User: Which surface of the DUF1292 domain-containing protein from Ezakiella does this nanobody cover?

Target: MPESLAVFNESGEATNYLVQARFDLNGQEYIAISSAEDLSDELLFLRVEIDGSGNTIYTEPFPMETRKLEEKYKSIKKLLN

Starting nanobody: QVQLVESGGGLVQPGGSLRLSCAASGFLLRNKFTSWVRQAPGEGFEWVSSISTSGTVKDGDSAKGRFTTSRDDAKNTLYLQMSNLQPEDTGVYYCATGSASSKYIYLDSWGQGTQVTVSS

Predicted starting complex, target first:
């Protein structure tokens, strides 16, 4: 069963994403997600944290993290192909 | 077993009221960011409202002035009191859990939904 995530913008509209990978970079967990609604290969990355009650929290990575996240994902993608 | 179950939907005339319930089992709602979301026929999901772990409610544009979200921690149940319903409020109403950042709401666990139909 593919893992999915609905993301609502400031206007209250949703985009549905599929989780393409889970990985660690420098001790911080991330997921790579892509739109389930269009066939674009565009990826987004989210930080994944666990709060004090055991809940999964998603946040946006800082812009400076993007290049390293893309490099890590490409490495993972090569191993899967 | 972890579940969210919505109830209280039905057929109502324009201007009418409904109270929706979302009963949670297998976890405590007070520990989760929880939202009401709706989907009209043929459309995408629309955020209605959310309640934080601290009990702070935030309403989407469709809810302001007409809908009230609350949580009863003793019953582990989320409520949506809807008033002055109009045909454009017709749709399936879901409760869902997840998290929020400053810009986005992320929902990854959903109930099955309850149908609300507003028609004369």
């Amino acid at each position: 069963m593919p893992e999915s995530l609905a993301v609502f913008n400031e206007s209250g509209e949703a985009t549905n994403y599929l989780v393409q990978a889970r990985f660690d970079l420098n001790g911080q967990e991330y997921i790579a997600i892509s739109s389930a609604e269009d066939l674009s290969d565009e990826l987004l990355f989210l930080r994944v944290e666990i709060d004090g009650s055991g809940n999964t929290i998603y946040t946006e990575p800082f812009p400076m993290e993007t290049r390293k996240l893309e490099e890590k994902y490409k490495s993972i993608k090569k191993l899967l192909n | 077993q972890v579940q969210l179950v919505e109830s209280g939907g039905g057929l109502v005339q324009p201007g009418g009221s409904l109270r929706l319930s979302c009963a949670a089992s297998g976890f405590l709602l007070r520990n989760k960011f929880t939202s009401w979301v709706r989907q009209a026929p043929g459309e995408g999901f629309e955020w209605v409202s959310s309640i934080s772990t601290s009990g702070t409610v935030k309403d989407g544009d469709s809810a302001k002035g007409r809908f009230t979200t609350s949580r009863d921690d003793a019953k582990n149940t989320l409520y949506l009191q809807m008033s002055n319903l109009q045909p454009e409020d017709t749709g399936v109403y879901y409760c869902a859990t997840g998290s929020a950042s400053s810009k986005y709401i992320y929902l990854d666990s959903w109930g099955q939904g309850t149908q609300v139909t507003v028609s004369s």

Reply: It covers a largely hydrophobic patch of strands, including target L5 through F8, I57 and Y58, bordered by polar N55 and E60. The nanobody's CDR3 loop pairs backbone to backbone with target A6 and F8, while its framework packs around F8. Numbering is sequential along each chain. All structures and binding outcomes here are computed, not measured.

User: The first trial mutates the binder from N to T at position 31 and S to G at position 101. N31, in CDR1, makes a backbone hydrogen bond to target N55; S101, in CDR3, bonds to target E60. Might this variant be expected to bind more poorly?

Reply: Yes, far poorer binding is expected. No reliable pose emerges, so the cause is unclear.

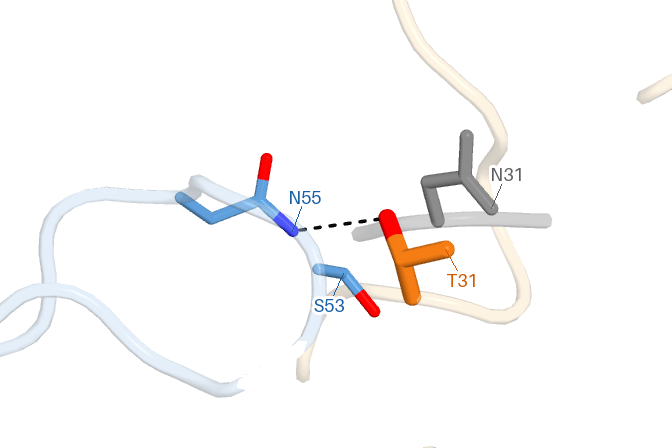
N to T at position 31 near target S53 and N55, with the old side chain gray, the new one orange and target residues blue. Throughout, dashed lines are the polar contacts of just the one model drawn; a bond that most other predictions lack is treated as absent in the text.

User: Again from the start, take N to T at position 31 with F to T at position 27, a CDR1 residue without steady target contact. Is predicted binding stronger or weaker?

Reply: Much weaker, with no dependable pose. Both trials share T31, but neither isolates it.

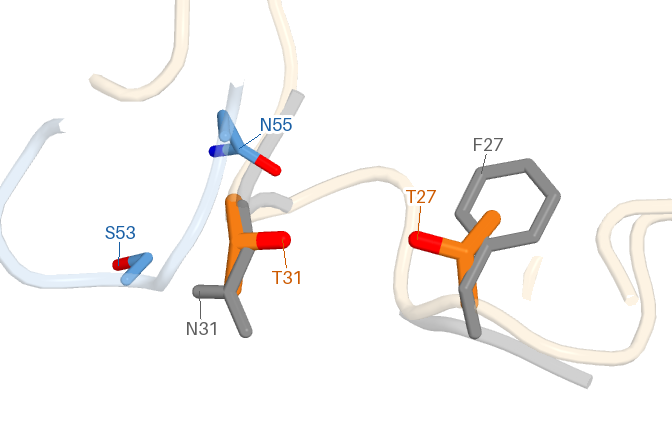
N to T at position 31 and F to T at position 27, near target S53 and N55.

User: Now combine N to T at position 31, L to I at position 107 and D to W at position 108. In CDR3, L107 pairs with target A6's backbone and leans on F8; D108 hydrogen-bonds to target Y58. Does predicted affinity go up or down?

Reply: Up, making this the best design so far. T31 bonds to target S53, I107 keeps leucine's contacts, and W108 lies against target P2, L5, I57 and Y58. Covering that hydrophobic patch with a broad ring plausibly helps, though the three mutations share the credit.

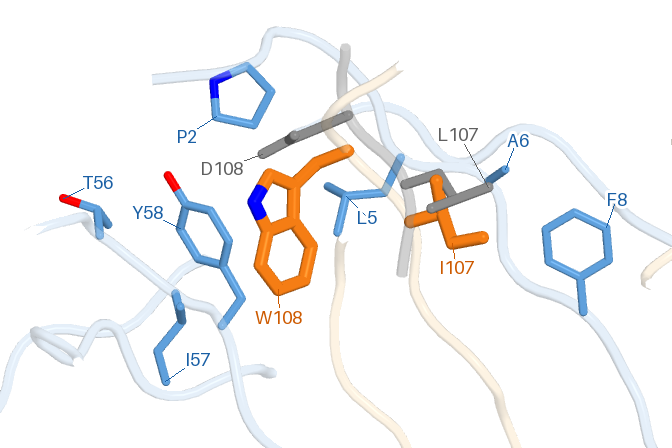
D to W at position 108 and L to I at position 107, with target P2, L5, A6, F8, I57 and Y58.

User: Keeping those, try I to F at position 107, which touches target A6 and F8. Relative to the best design so far, is it modelled as tighter or looser?

Reply: Far looser, with no trustworthy pose. A rigid ring may be too bulky beside target F8, disturbing the backbone pairing.

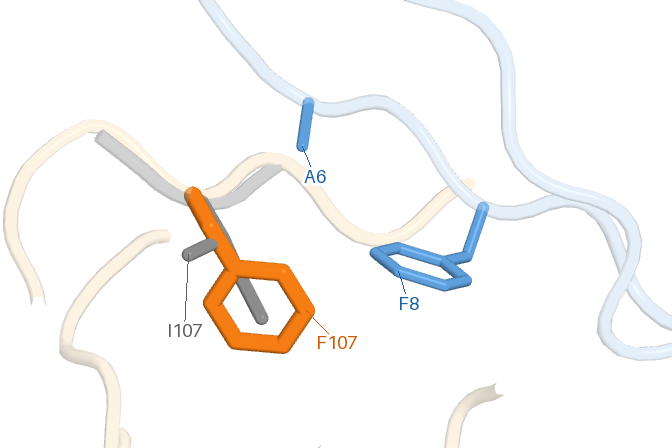
I to F at position 107, beside target A6 and F8.

User: Next come S to D at position 99, K to D at position 103 and Y to V at position 106, all in CDR3. S99 bonds to target Y58's backbone, K103 grazes target F8 through E10, and Y106 contacts target V7, L46 and E60. Should we expect poorer binding?

Reply: Yes, much poorer in the prediction, which finds no settled pose. Added negative charge may repel this acidic target, and valine lacks tyrosine's reach and its hydrogen bond to E60.

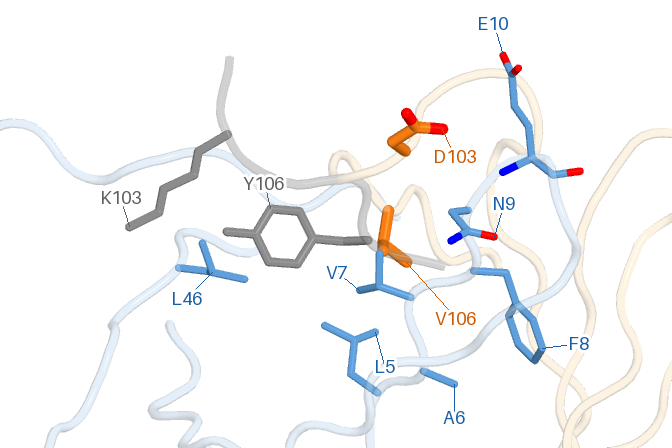
Y to V at position 106 and K to D at position 103, near target V7, F8, E10 and L46.

User: Consider K to R at position 32, S to D at position 99 and I to P at position 107. CDR1's K32 forms a salt bridge with target D51 and rests on N55; the other two bond to the target's backbone. Pick the predicted result: stronger or weaker?

Reply: Weaker by far, without a credible pose. Proline lacks the backbone NH used in strand pairing, which makes it one suspect among the three.

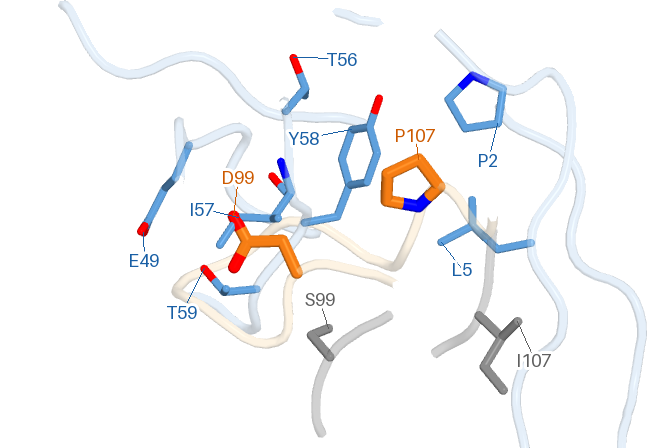
I to P at position 107 and S to D at position 99, near target L5, I57, Y58 and T59.

User: What about T to I at position 31, I to F at position 105 and Y to F at position 106? T31 bonds to target S53, I105 pairs with and packs against target F8, and Y106 bonds to target E60. Is modelled affinity pushed up or down?

Reply: Sharply down, and the pose is uncertain. Two hydrogen-bonding hydroxyls disappear while bulk is added near target F8; any of these could matter.

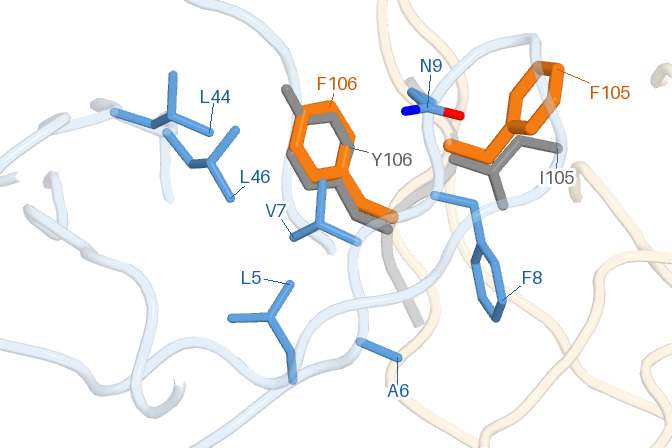
Y to F at position 106 and I to F at position 105, near target V7, F8 and L46.

User: Another trial has S to V at position 99, I to F at position 105 and W to Y at position 108. These residues meet target Y58's backbone, F8 and the patch around L5, respectively. Tighter or looser, as computed?

Reply: Much looser, with no convincing placement. Valine cannot supply serine's side-chain hydrogen bond, and tyrosine covers less than tryptophan, but the effects cannot be separated.

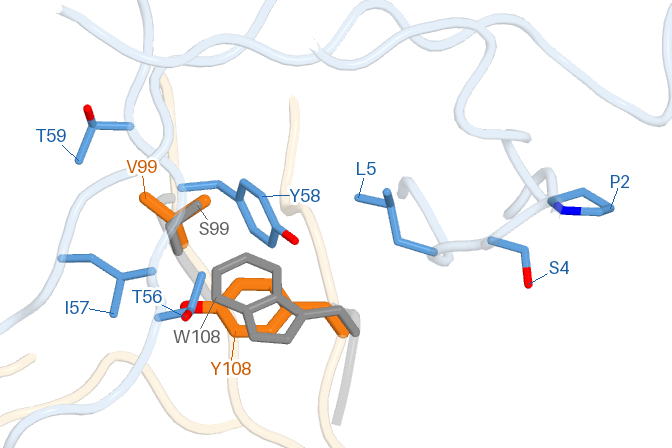
W to Y at position 108 and S to V at position 99, near target P2, L5, I57 and Y58.

User: Take T to F at position 31, which bonds to target S53, and W to F at position 108, which covers target P2, L5, I57 and Y58. Might binding be expected to suffer?

Reply: Yes, a large loss is predicted, and no firm pose appears. The smaller ring at 108 may underfill its patch, or phenylalanine may not suit the polar surroundings of 31.

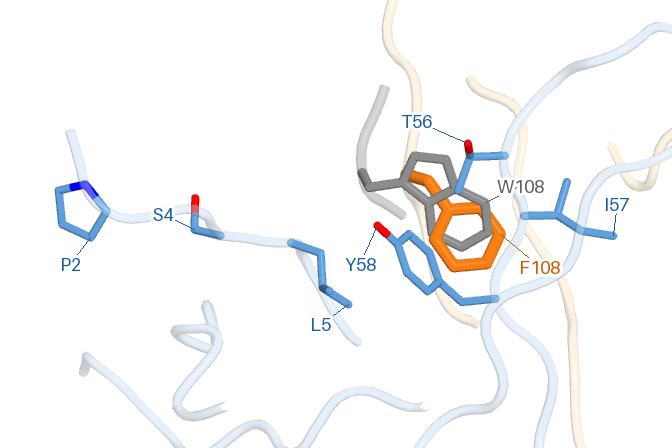
W to F at position 108, near target P2, L5, I57 and Y58.

User: Now F to I at position 27, L to N at position 28 and Y to V at position 106. The first two brush the target around S53, while Y106 sits against target V7, L46 and E60. Which word fits predicted binding, stronger or weaker?

Reply: Far weaker, with the pose unresolved. Both variants carrying V106 fare badly, hinting that tyrosine matters there, though each has other mutations.

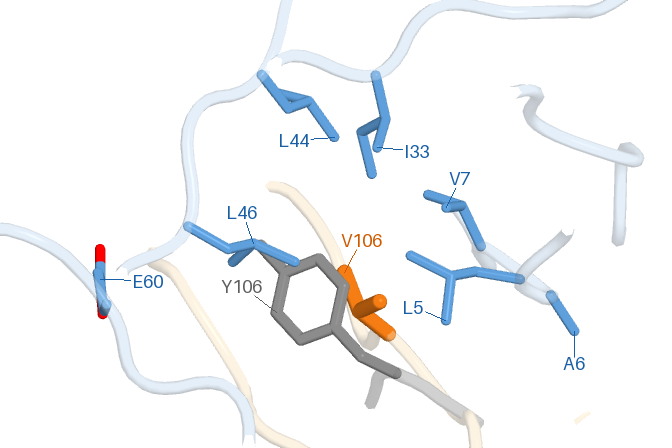
Y to V at position 106, near target V7, I33, L46 and E60.

User: I'd welcome your opinion on Y to L at position 104 with I to V at position 107. Y104 rests on target V7, and I107 on target F8. Does computed affinity rise or fall?

Reply: It falls, and the binder shifts. L104 touches target V7 and S35; V107 keeps its backbone bond but packs against target A6 instead of F8. Binder K32 gains a salt bridge to target E60, while F45 and S99 lose their bonds to target A14 and Y58. The smaller side chains may seat CDR3 less well.

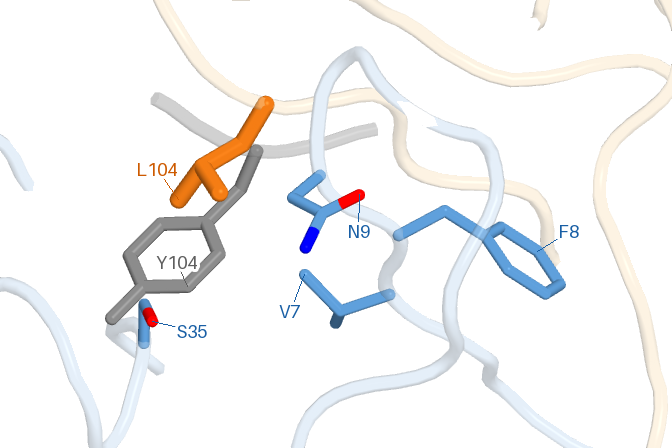
Y to L at position 104, near target V7, F8, N9 and S35.

User: Try F to T at position 27 with K to R at position 32. F27 skims target S53 and N55; K32 contacts target D51 and N55. Against the best design so far, is the prediction tighter or looser?

Reply: Tighter, so both mutations carry forward. R32 keeps the salt bridge to target D51 and lies against I57. T27 makes only glancing contact, but binder G26 gains a backbone hydrogen bond to target N55. CDR1 may settle better against this polar edge, though neither mutation is tested alone.

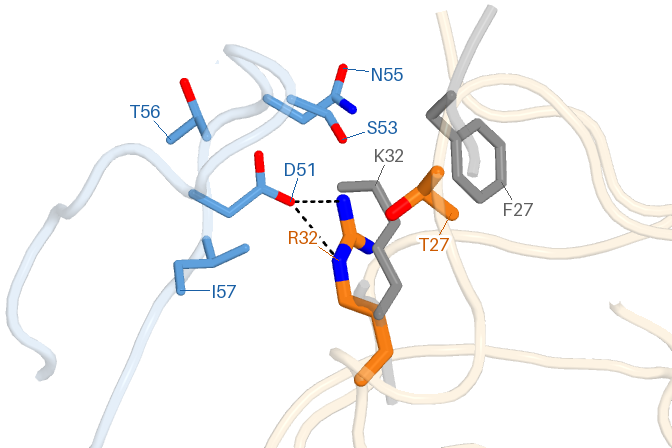
K to R at position 32 and F to T at position 27, near target D51, S53, N55 and I57.

User: On that design, change S to G at position 101, where serine touches and hydrogen-bonds to target E60. Would you expect poorer binding?

Reply: No; it is predicted to bind better and becomes the best design so far. G101 hardly meets target E60, but neighboring binder S102 now bonds to it through both backbone and side chain. Glycine's flexibility may allow that rearrangement. The same mutation appears in the first trial's much poorer variant, so its benefit seems to depend on the surrounding sequence.

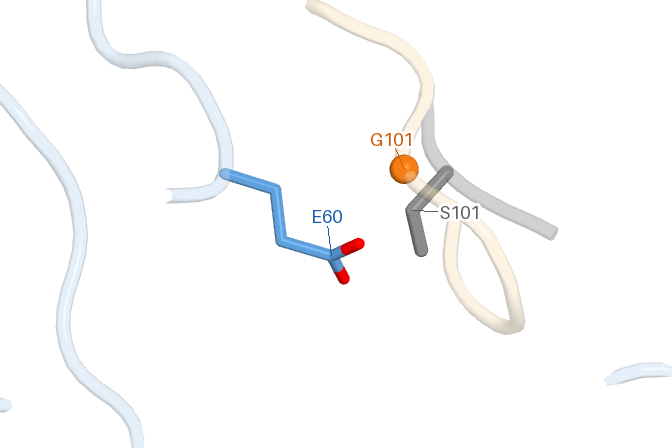
S to G at position 101, beside target E60.

User: Next is L to F at position 28, which only grazes target S53. Stronger or weaker in the prediction?

Reply: Neither; about equal, so L28 stays. F28 also just brushes target S53, suggesting this position contributes little.

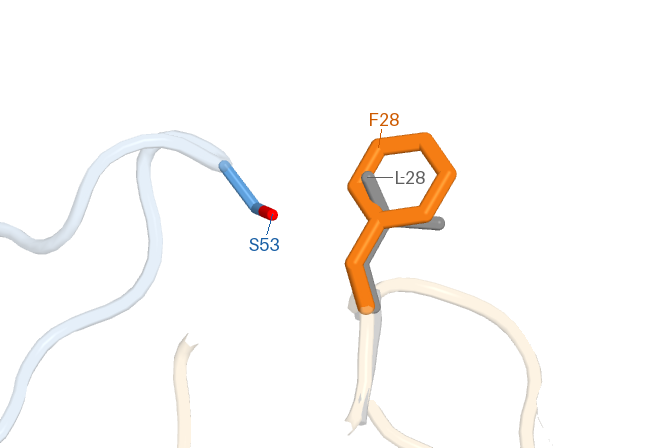
L to F at position 28, near target S53.

User: And I to V at position 107 alone, where isoleucine pairs with target A6 and leans on F8? Does modelled affinity move up or down?

Reply: Neither direction, it seems, and I107 stays. Valine preserves both contacts, so a slightly smaller branched side chain apparently suffices. That points toward L104 in the earlier paired loss, although the background differs.

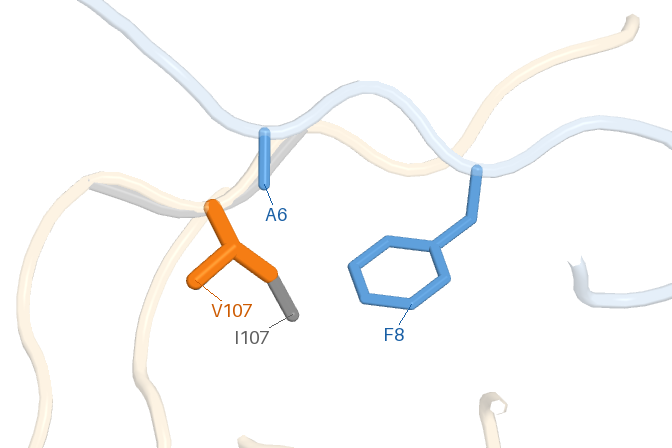
I to V at position 107, beside target A6 and F8.

User: Take T to F at position 31, now only lightly touching target D51 and S53, with I to G at position 107, still against target A6 and F8. Is this computed to be tighter or looser?

Reply: Far looser, with no reliable pose. Glycine removes the side chain that meets target F8 and may slacken the strand, though F31 could also contribute.

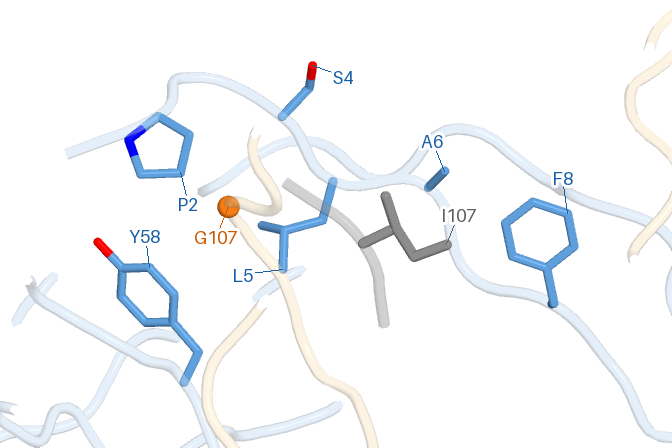
I to G at position 107, near target L5, A6 and F8.

User: Which design comes out best overall, and what does this target want?

Reply: The best carries T27, T31, R32, G101, I107 and W108. It is predicted to bind far better than the start, with a confidently modelled interface.

Final nanobody: QVQLVESGGGLVQPGGSLRLSCAASGTLLRTRFTSWVRQAPGEGFEWVSSISTSGTVKDGDSAKGRFTTSRDDAKNTLYLQMSNLQPEDTGVYYCATGSAGSKYIYIWSWGQGTQVTVSS

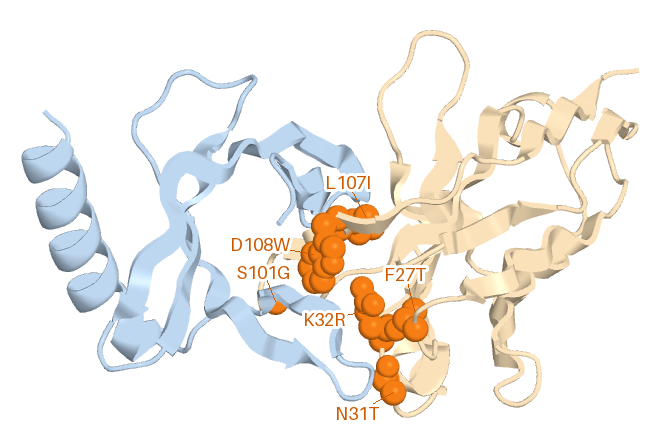
The whole final complex, with the target pale blue, the binder pale orange and side chains that differ from the start as orange spheres.

The predictions favor a CDR3 strand whose positions 105 and 107 pair with target F8 and A6, with framework V37, F45 and W47 also enclosing F8. Position 107 suits a medium aliphatic side chain such as isoleucine or valine. Large aromatics flank it in the best design: binder Y104 and Y106 cover target V7, Y106 also bonds to target E60, and W108 spans target P2, L5, I57 and Y58.

At the polar edges, they favor arginine at 32 facing target D51, serine at 99 for target Y58's backbone, and glycine at 101 with S102 reaching target E60.

The clearest thing to avoid is phenylalanine at 107. On evidence from combined mutations only, the predictions also disfavor proline or glycine there, phenylalanine at 105, large hydrophobic residues at 31, aspartate at 99 or 103, and smaller side chains at 104, 106 or 108.